The target is a cyclase from Lysobacter sp., possibly a single domain of it: MHNEYIQVRYRVRDYARWRAVFDDDTVHQRKADVFVRHVLHDEKDPNQITLIAQIKNRAGPVSLSRRKNLDELIEKAGVLRDTVRYRWLGER

The starting nanobody, numbered sequentially along the chain rather than by an antibody scheme: QVQLQESGGGLVQAGGSLRLSCAASGNIDNIDRMGWYRQAPGKEREFVAGIIFLSIRYADSVKGRFTISRDNAKNTVYLQMNSLKPEDTAVYYCAARDQVLDRDYWGQGTQVTVSS

Computed backbone of the complex, before any changes:
């Protein structure tokens, strides 16, 4: 099975605020064929987020990263941009 | 094919400011990184600042003085350069990466000269 995934990690100022914005964005994620399967946070630091999403191809997450309103969404969600890391993952 | 068009370079006194712009056009749907590199005479090209996916990164030598930003509606990246030093003198290159093709694109470069 050739499932593809993206792992995205970042720190947020406040988990509850971030989560509300993230949940409201689900429609846009699905339109880009990005299907979040896990929303995780560090066990000792709830503001350190890890997302694992199944994707159809890499263009989906890239299109979300280039949205017109991205800066507004990041500000609203309280994501610390210099902490964002991502990696493309495969499944055997 | 991606085209990058740079503007905003010039001559400025130390302590001054400049703003560089880089507009991307063409097949940009898979561009996940845009940013700036610079090359001084006789030196290797070095990273300055970049917007990488959702992240923003700076070289240590420019942190606090330079600010990168992006207007996604215009597919344009800006570099605001404040508190310029003679050591910032270089040709500044816009770069972009298509992460599907694993290909880098470069602008022609714009000269920034900071005088004492």

All structures and changes in binding described here come from computer prediction, with nothing measured in the lab.

What happens when the binder's aspartate 32 goes to phenylalanine and its phenylalanine 53 to tryptophan? Asp32, in CDR1, hydrogen-bonds to target Tyr86, while Phe53, in CDR2, lies against target Ile6, Val8, Pro61, Ser65 and Tyr86.

Predicted affinity rises sharply, and this candidate becomes the baseline, the design on which further substitutions are made. Phe32 rests on the target's Val62, Ser65 and Trp88. Trp53 leaves Ile6 and Val8 but reaches Leu64 and Leu70, and its backbone hydrogen-bonds to Arg81. The larger rings probably cover this mostly nonpolar surface better, though neither can be credited alone.

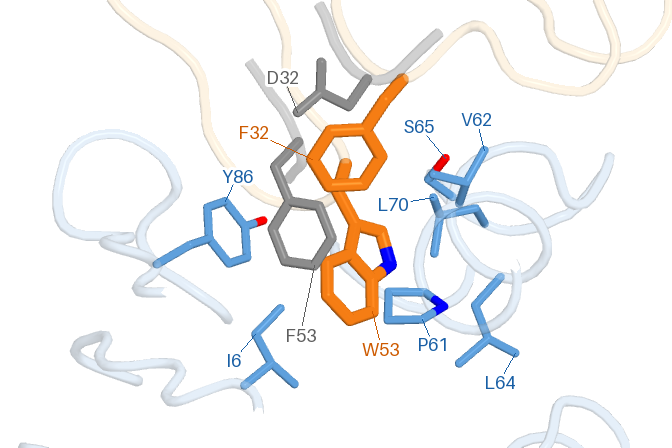
Aspartate 32 to phenylalanine and phenylalanine 53 to tryptophan near target Pro61, Val62, Leu64 and Tyr86, with old side chains gray, new ones orange and target residues blue. Here and below, any dashes link polar atoms that lie close in one sampled model; the text goes by what most predictions agree on, which may be fewer bonds.

How does CDR2 respond to isoleucine 51 to leucine with serine 55 to threonine? Ile51 only grazes target Arg81, whereas Ser55 sits against target Val84 and Tyr86 and bonds to the latter through its backbone.

The pair is predicted to weaken binding greatly, so the baseline stays. No reliable placement on the target emerges. Threonine's extra methyl group may crowd a tight spot, or leucine may reshape the loop.

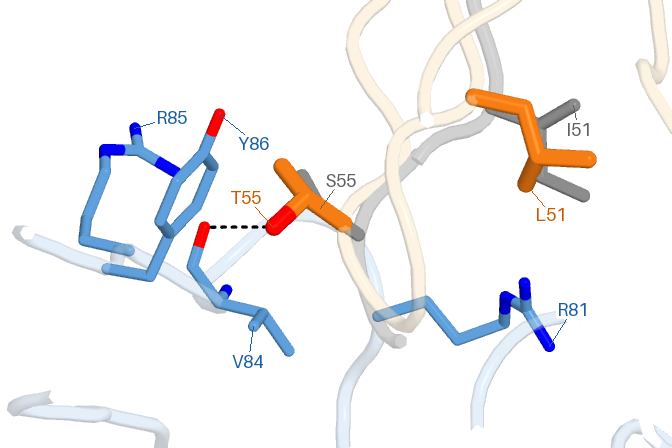
Isoleucine 51 to leucine and serine 55 to threonine, with target Arg81, Val84 and Tyr86.

What about isoleucine 56 to leucine and arginine 57 to lysine, also in CDR2? Ile56 leans on target Arg81, their backbones hydrogen-bonded, and Arg57 bonds to the backbone of target Asp82 and Val84, near the like-charged Arg85.

Predicted affinity falls steeply, and both are discarded. Leu56 still touches Arg81 but loses the backbone bond. Lys57 remains near Arg85 without arginine's hydrogen bonds, so it plausibly keeps the repulsion and gives up the compensation.

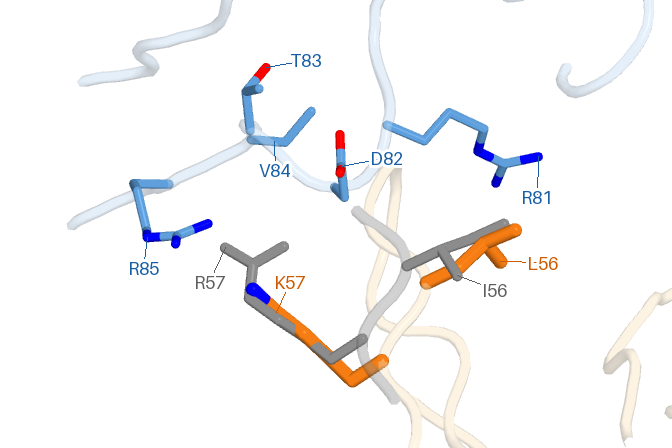
Isoleucine 56 to leucine and arginine 57 to lysine, with target Arg81, Asp82, Val84 and Arg85.

Suppose the only substitution is serine 55 to alanine, at the binder position that meets target Val84 and Tyr86. What follows?

This is predicted to improve binding, and Ala55 joins the baseline. It keeps the Val84 contact and the backbone bond to Tyr86, though it no longer packs against that tyrosine. The serine hydroxyl was apparently dispensable, and a methyl group may suit the nonpolar valine better.

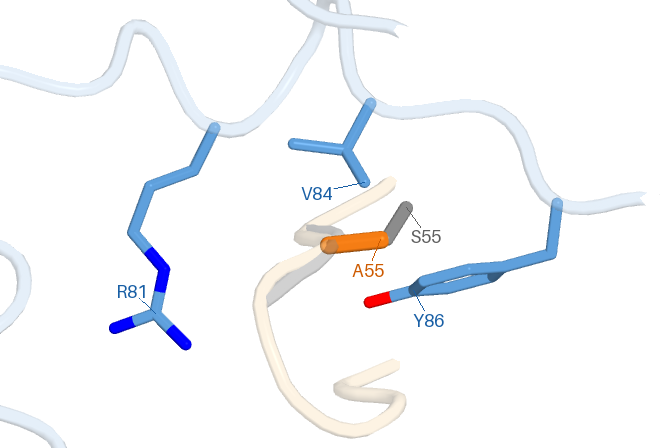
Serine 55 to alanine, with target Arg81, Val84 and Tyr86.

How does a candidate with phenylalanine 32 to tyrosine and isoleucine 51 to glutamate fare? Phe32 covers target Pro61, Val62, Ser65 and Trp88, and Ile51 brushes target Asp71 and Arg81.

The pair is predicted to impair binding severely and is dropped. The complex is too uncertain for contacts to be read. Burying a hydroxyl could be costly, as could placing a charge where isoleucine may support the loop.

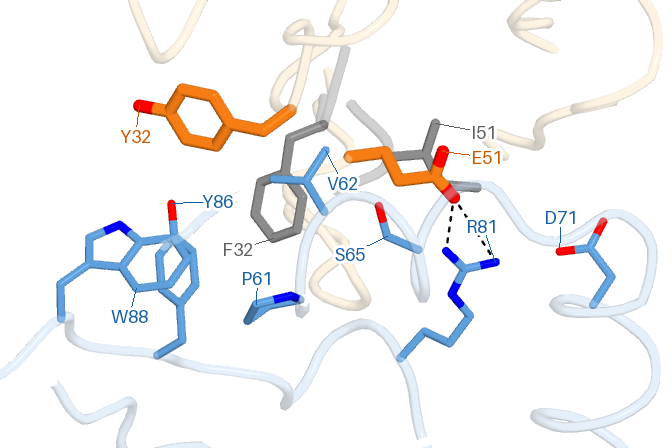
Phenylalanine 32 to tyrosine and isoleucine 51 to glutamate, with target Val62, Asp71, Arg81 and Trp88.

What comes of aspartate 29 to serine with tryptophan 53 to leucine? Asp29, in CDR1, skims target Val62 and Arg66, while Trp53 contacts target Pro61, Leu64, Ser65 and Tyr86 and bonds to Arg81.

There is a large fall in predicted affinity, leaving the baseline unchanged. Ser29 stays marginal. Leu53 picks up Val62 but loses Leu64 and the Arg81 bond, and the backbone bonds from binder Ile28 and Ile31 to target Arg66 disappear. Leucine is probably too small to stand in for the indole ring.

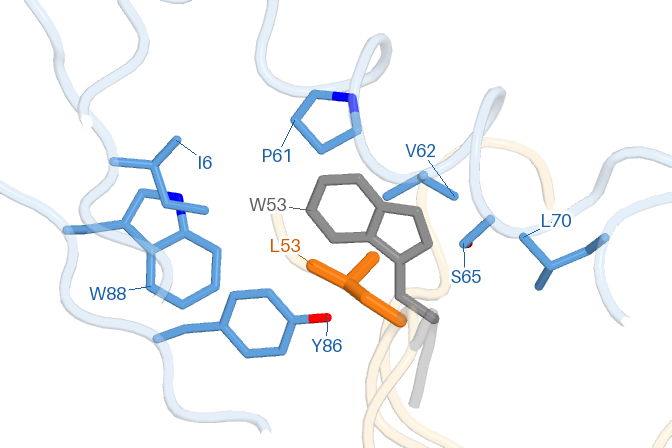
Tryptophan 53 to leucine, with target Pro61, Val62, Ser65 and Tyr86.

What is the effect of isoleucine 31 to glutamate and arginine 57 to tryptophan? The backbone of Ile31, in CDR1, bonds to target Arg66. Arg57 now bonds to the target's Val84 backbone and lies along Arg85.

Together they are predicted to weaken binding drastically, and neither is kept. The nanobody finds no dependable position, so the cause is unclear. Tryptophan cannot reproduce arginine's flexible polar reach, and glutamate might unsettle CDR1.

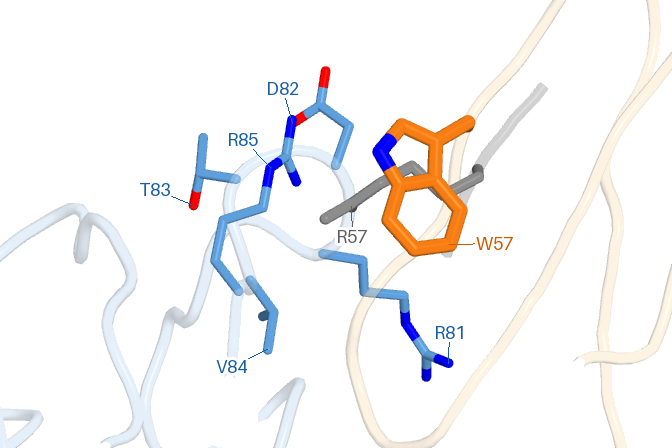
Arginine 57 to tryptophan, with target Asp82, Val84 and Arg85.

Binder Arg57 lies beside the positive target Arg85, and Asp102, in CDR3, forms a salt bridge with target Arg58. What do arginine 57 to glutamate and aspartate 102 to glutamate do?

Predicted affinity falls a long way, and the baseline stands. Glu102 preserves the salt bridge, although binder Gln99 loses its backbone bond to Arg58. Glu57 makes no lasting contact with the target, which suggests that arginine's hydrogen bonding and packing outweigh its charge mismatch.

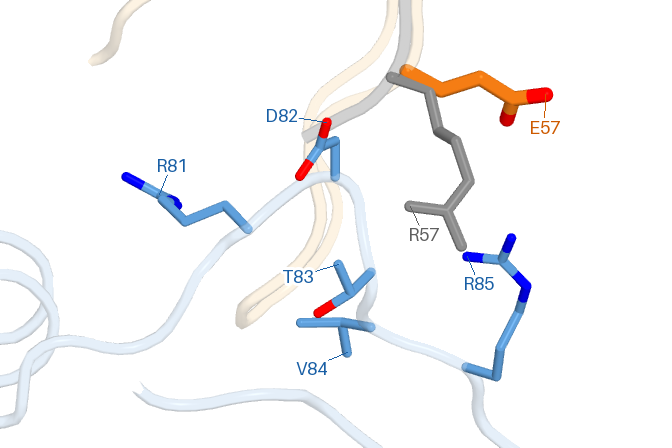
Arginine 57 to glutamate, with target Asp82, Val84 and Arg85.

How do leucine 54 to valine and isoleucine 56 to phenylalanine affect CDR2? Leu54 nestles among target Tyr10, Ile74 and Val84, with backbone bonds to Arg81 and Tyr86, and Ile56 holds target Arg81.

They are predicted to impair binding heavily and are set aside. Val54 gains Leu70 but loses Tyr10 and the Tyr86 bond. Phe56 still touches Arg81, yet both it and binder Trp53 lose their backbone bonds to that residue. The altered shapes may pull the loop out of alignment.

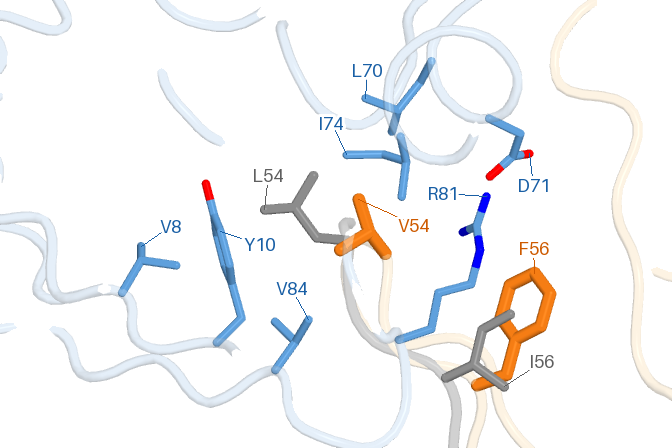
Leucine 54 to valine and isoleucine 56 to phenylalanine, with target Tyr10, Ile74, Arg81 and Val84.

What if aspartate 29 to leucine accompanies arginine 57 to alanine? Asp29 is at the fringe of target Val62 and Arg66, while Arg57 engages target Val84 and Arg85.

This candidate is predicted to weaken binding greatly and is not retained. Leu29 remains peripheral, Ala57 has no stable partner, and binder Phe32 and Gln99 both come off target Trp88. Removing the like charge again fails to help, perhaps because arginine's useful contacts go with it.

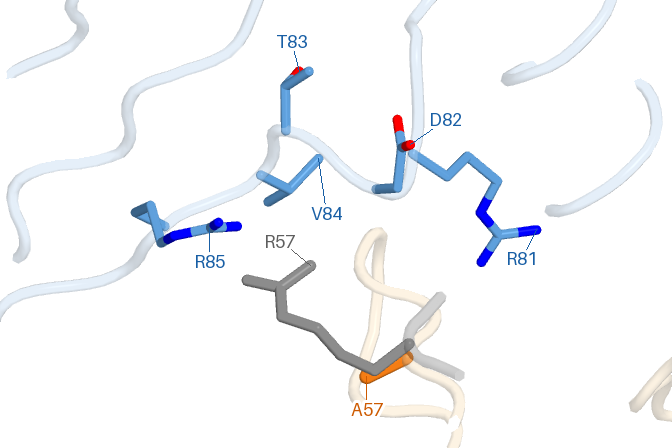
Arginine 57 to alanine, with target Asp82, Val84 and Arg85.

Ile52, in CDR2, meets target Tyr86 through a backbone hydrogen bond. What does isoleucine 52 to valine change?

Predicted affinity is essentially unchanged, and the baseline keeps isoleucine. Val52 makes the same bond, as one might expect when the contact does not involve the side chain.

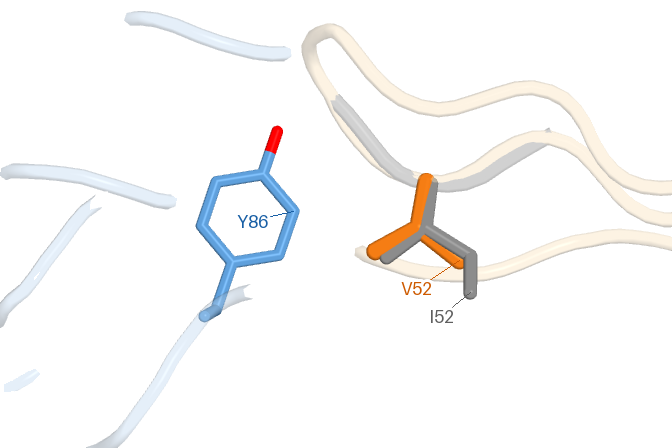
Isoleucine 52 to valine, with target Tyr86.

What results from leucine 54 to aspartate with arginine 57 to aspartate? Leu54 sits among target Tyr10, Ile74 and Val84, and Arg57 lies next to target Val84 and Arg85.

Predicted affinity falls dramatically, so both are rejected. No trustworthy arrangement of the complex appears. A carboxylate in leucine's nonpolar site would likely shed water with little in return, and the loss of Arg57 may add to the cost.

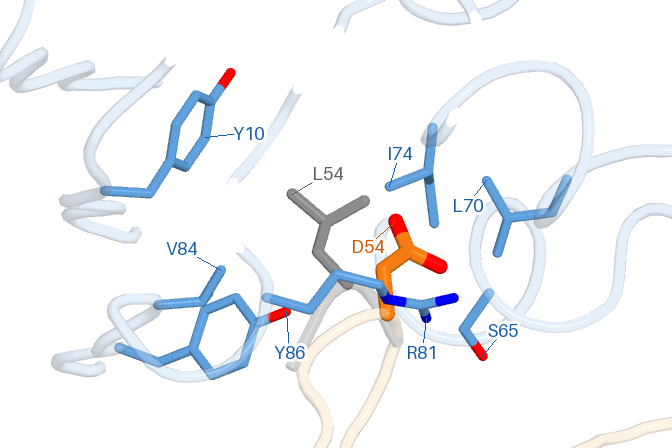
Leucine 54 to aspartate, overlaid on the baseline's pose, with target Tyr10, Ile74, Val84 and Tyr86.

How does the binder take isoleucine 28 to leucine and isoleucine 56 to threonine? Ile28, in CDR1, touches target Arg66 and bonds to it through the backbone, and Ile56 does the same with target Arg81.

The pair is predicted to impair binding substantially, and the baseline holds. Both new residues keep those interactions, so the contacts do not explain the result.

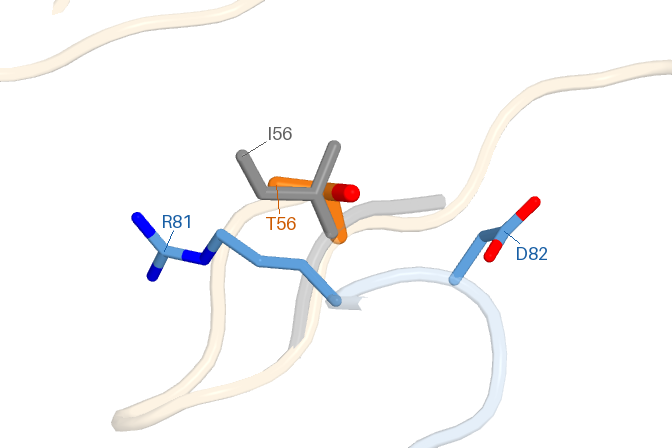
Isoleucine 56 to threonine, with target Arg81 and Asp82.

What happens with isoleucine 51 to glutamate and leucine 54 to phenylalanine? Ile51 scarcely reaches target Asp71 and Arg81, while Leu54 occupies the site formed by target Tyr10, Ile74 and Val84.

A steep fall in predicted affinity rules this candidate out. Its placement is uncertain, as with every candidate so far that alters position 51. That pattern hints that Ile51 supports the binder's own shape, though it has never been changed alone.

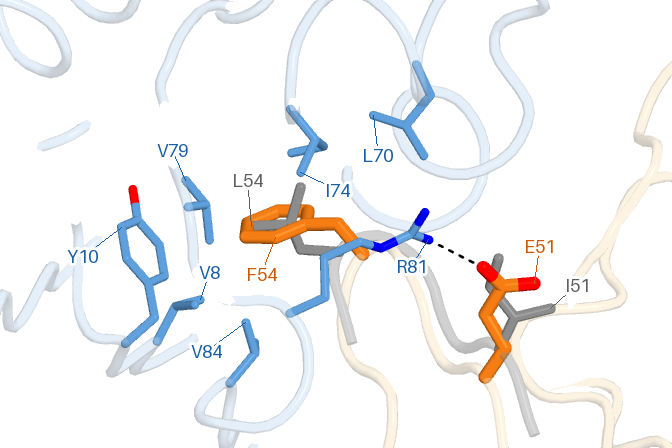
Isoleucine 51 to glutamate and leucine 54 to phenylalanine, with target Tyr10, Ile74, Arg81 and Val84.

Gln99, in CDR3, touches target Val62 and Trp88, and its backbone bonds to Arg58. What does glutamine 99 to tyrosine do?

Predicted affinity stays about level, and the substitution is not adopted. Tyr99 keeps the backbone bond but loses the packing, and the salt bridge from binder Asp102 to target Arg58 disappears. These contacts seem to contribute only modestly.

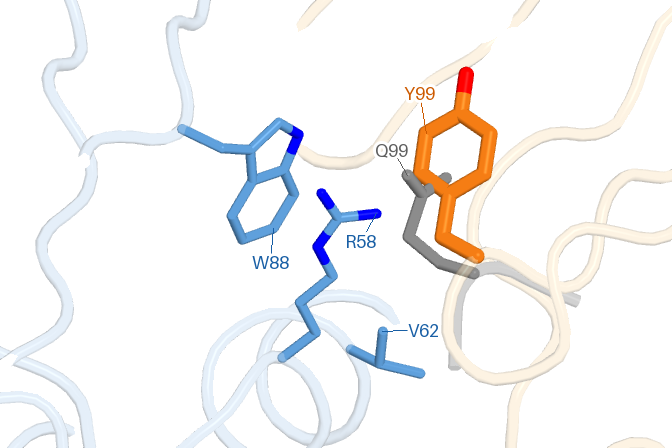
Glutamine 99 to tyrosine, with target Arg58, Val62 and Trp88.

What follows from phenylalanine 32 to lysine alone, where the binder's ring lies on target Pro61, Val62, Ser65 and Trp88?

It is predicted to weaken binding sharply, so Phe32 stays. Lys32 only grazes Trp88, and binder Ile31 loses its bond to target Arg66. This single substitution shows that position 32 matters to the prediction, probably because a flexible, charged chain cannot cover the patch as a flat ring does.

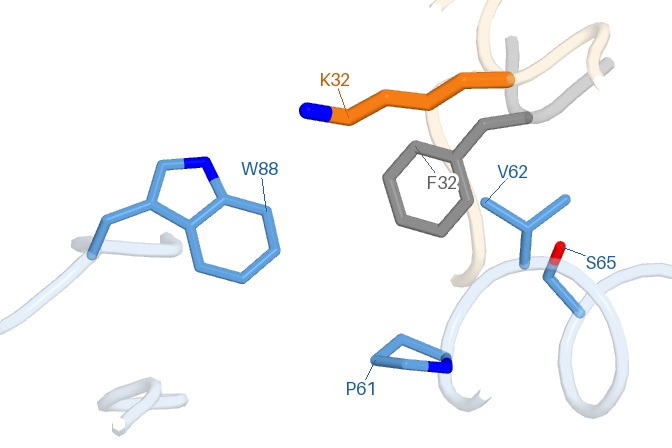
Phenylalanine 32 to lysine, with target Pro61, Val62, Ser65 and Trp88.

How do arginine 33 to glycine and isoleucine 52 to alanine play out? Arg33, in CDR1, has no consistent target contact, and Ile52 offers its backbone bond to target Tyr86.

The pair is predicted to strengthen binding and becomes the new baseline. Gly33 remains out of contact and Ala52 keeps the bond. Binder Phe32 and Ala55 now pack against Tyr86, and Trp53 regains target Leu70. Meanwhile Arg57 loses its bond to target Val84, and framework Arg70 its salt bridge to target Asp71. Removing bulk may let neighboring residues settle closer, but the two effects cannot be separated.

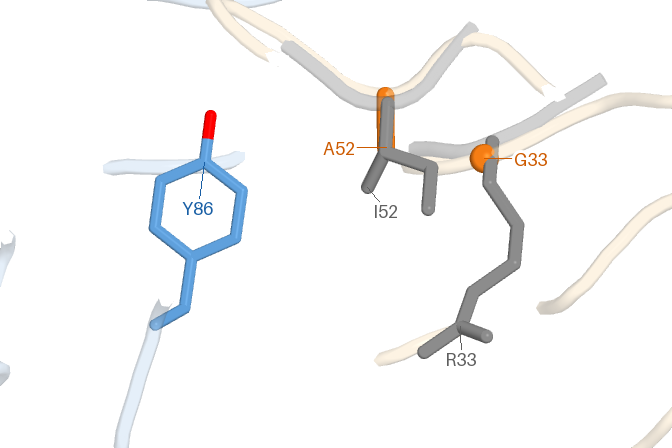
Arginine 33 to glycine and isoleucine 52 to alanine, with target Tyr86.

What about alanine 52 to methionine with leucine 54 to phenylalanine? Ala52 bonds to target Tyr86, and Leu54 still rests among target Tyr10, Ile74 and Val84.

Predicted affinity falls, and the baseline is retained. Met52 keeps the backbone bond, and Phe54 adds target Val8 and Val79 to leucine's partners. However, binder Trp53 loses Leu70 and its bond to Arg81. The added bulk may displace the tryptophan, so wider contact need not mean a better fit.

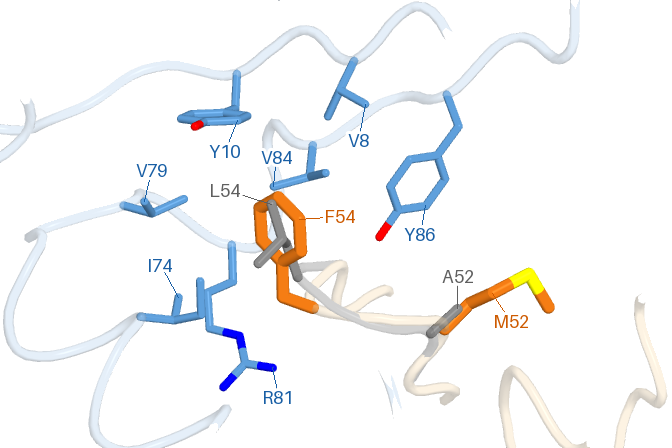
Alanine 52 to methionine and leucine 54 to phenylalanine, with target Val8, Tyr10, Val79 and Tyr86.

What do asparagine 30 to serine and glutamine 99 to leucine bring? Asn30, in CDR1, brushes target Val62, while Gln99 bonds to target Arg58 and touches Trp88.

Predicted affinity hardly moves, and neither is carried forward. Ser30 remains marginal. Leu99 lies against Arg58, Val62 and Trp88 without the backbone bond, apparently an even trade.

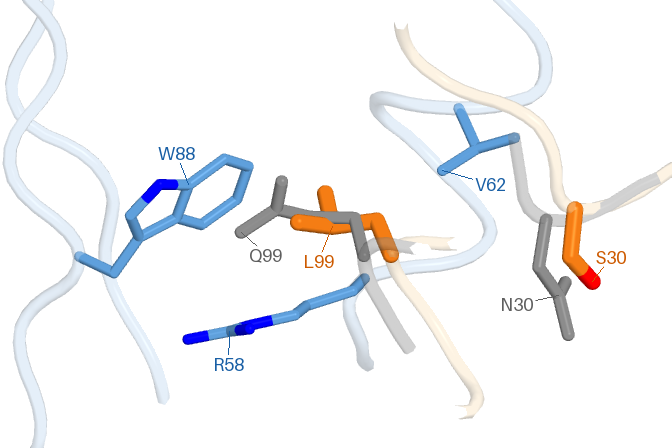
Asparagine 30 to serine and glutamine 99 to leucine, with target Arg58, Val62 and Trp88.

The best design overall carries Phe32, Gly33, Ala52, Trp53 and Ala55. It has a confidently modelled interface and is predicted to bind far more strongly than the starting nanobody: QVQLQESGGGLVQAGGSLRLSCAASGNIDNIFGMGWYRQAPGKEREFVAGIAWLAIRYADSVKGRFTISRDNAKNTVYLQMNSLKPEDTAVYYCAARDQVLDRDYWGQGTQVTVSS

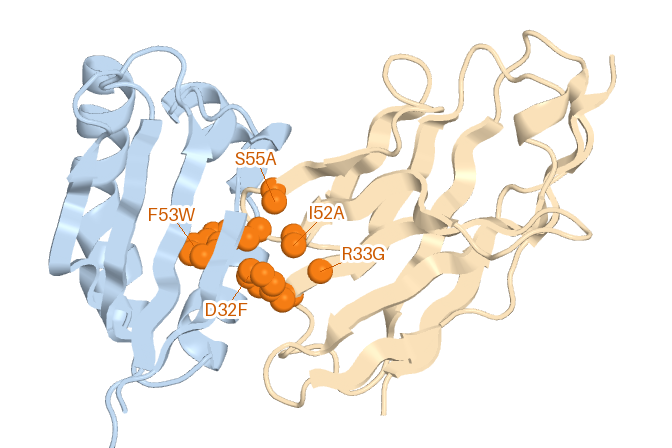
The final complex, with the target pale blue, the binder pale orange and side chains that differ from the start as orange spheres.

Against this target, the predictions favor a nonpolar center supplied by CDR1 and CDR2. Binder position 32 suits phenylalanine over target Val62, Ser65, Tyr86 and Trp88. Position 53 suits tryptophan across Pro61, Leu64, Ser65, Leu70 and Tyr86, and position 54 suits leucine among Tyr10, Ile74 and Val84. Small side chains are favored around these, most clearly alanine at 55, with Gly33 and Ala52 supported only as a pair.

Hydrogen bonds frame this center in the model. The backbone of binder residues 52 to 56 engages target Arg81 and Tyr86, while Ile28 and framework Asn72 and Asn75 hold target Arg66. In CDR3, Asp102 pairs with target Arg58, and position 99 tolerates quite different side chains.

The predictions argue against lysine at 32 and, less directly, against shrinking Trp53 or charging or resizing Leu54. They also favor leaving Ile51, Ile56 and Arg57 in place, since every candidate altering one of them suffers a large predicted loss, although each such candidate carries a second substitution that may share the blame.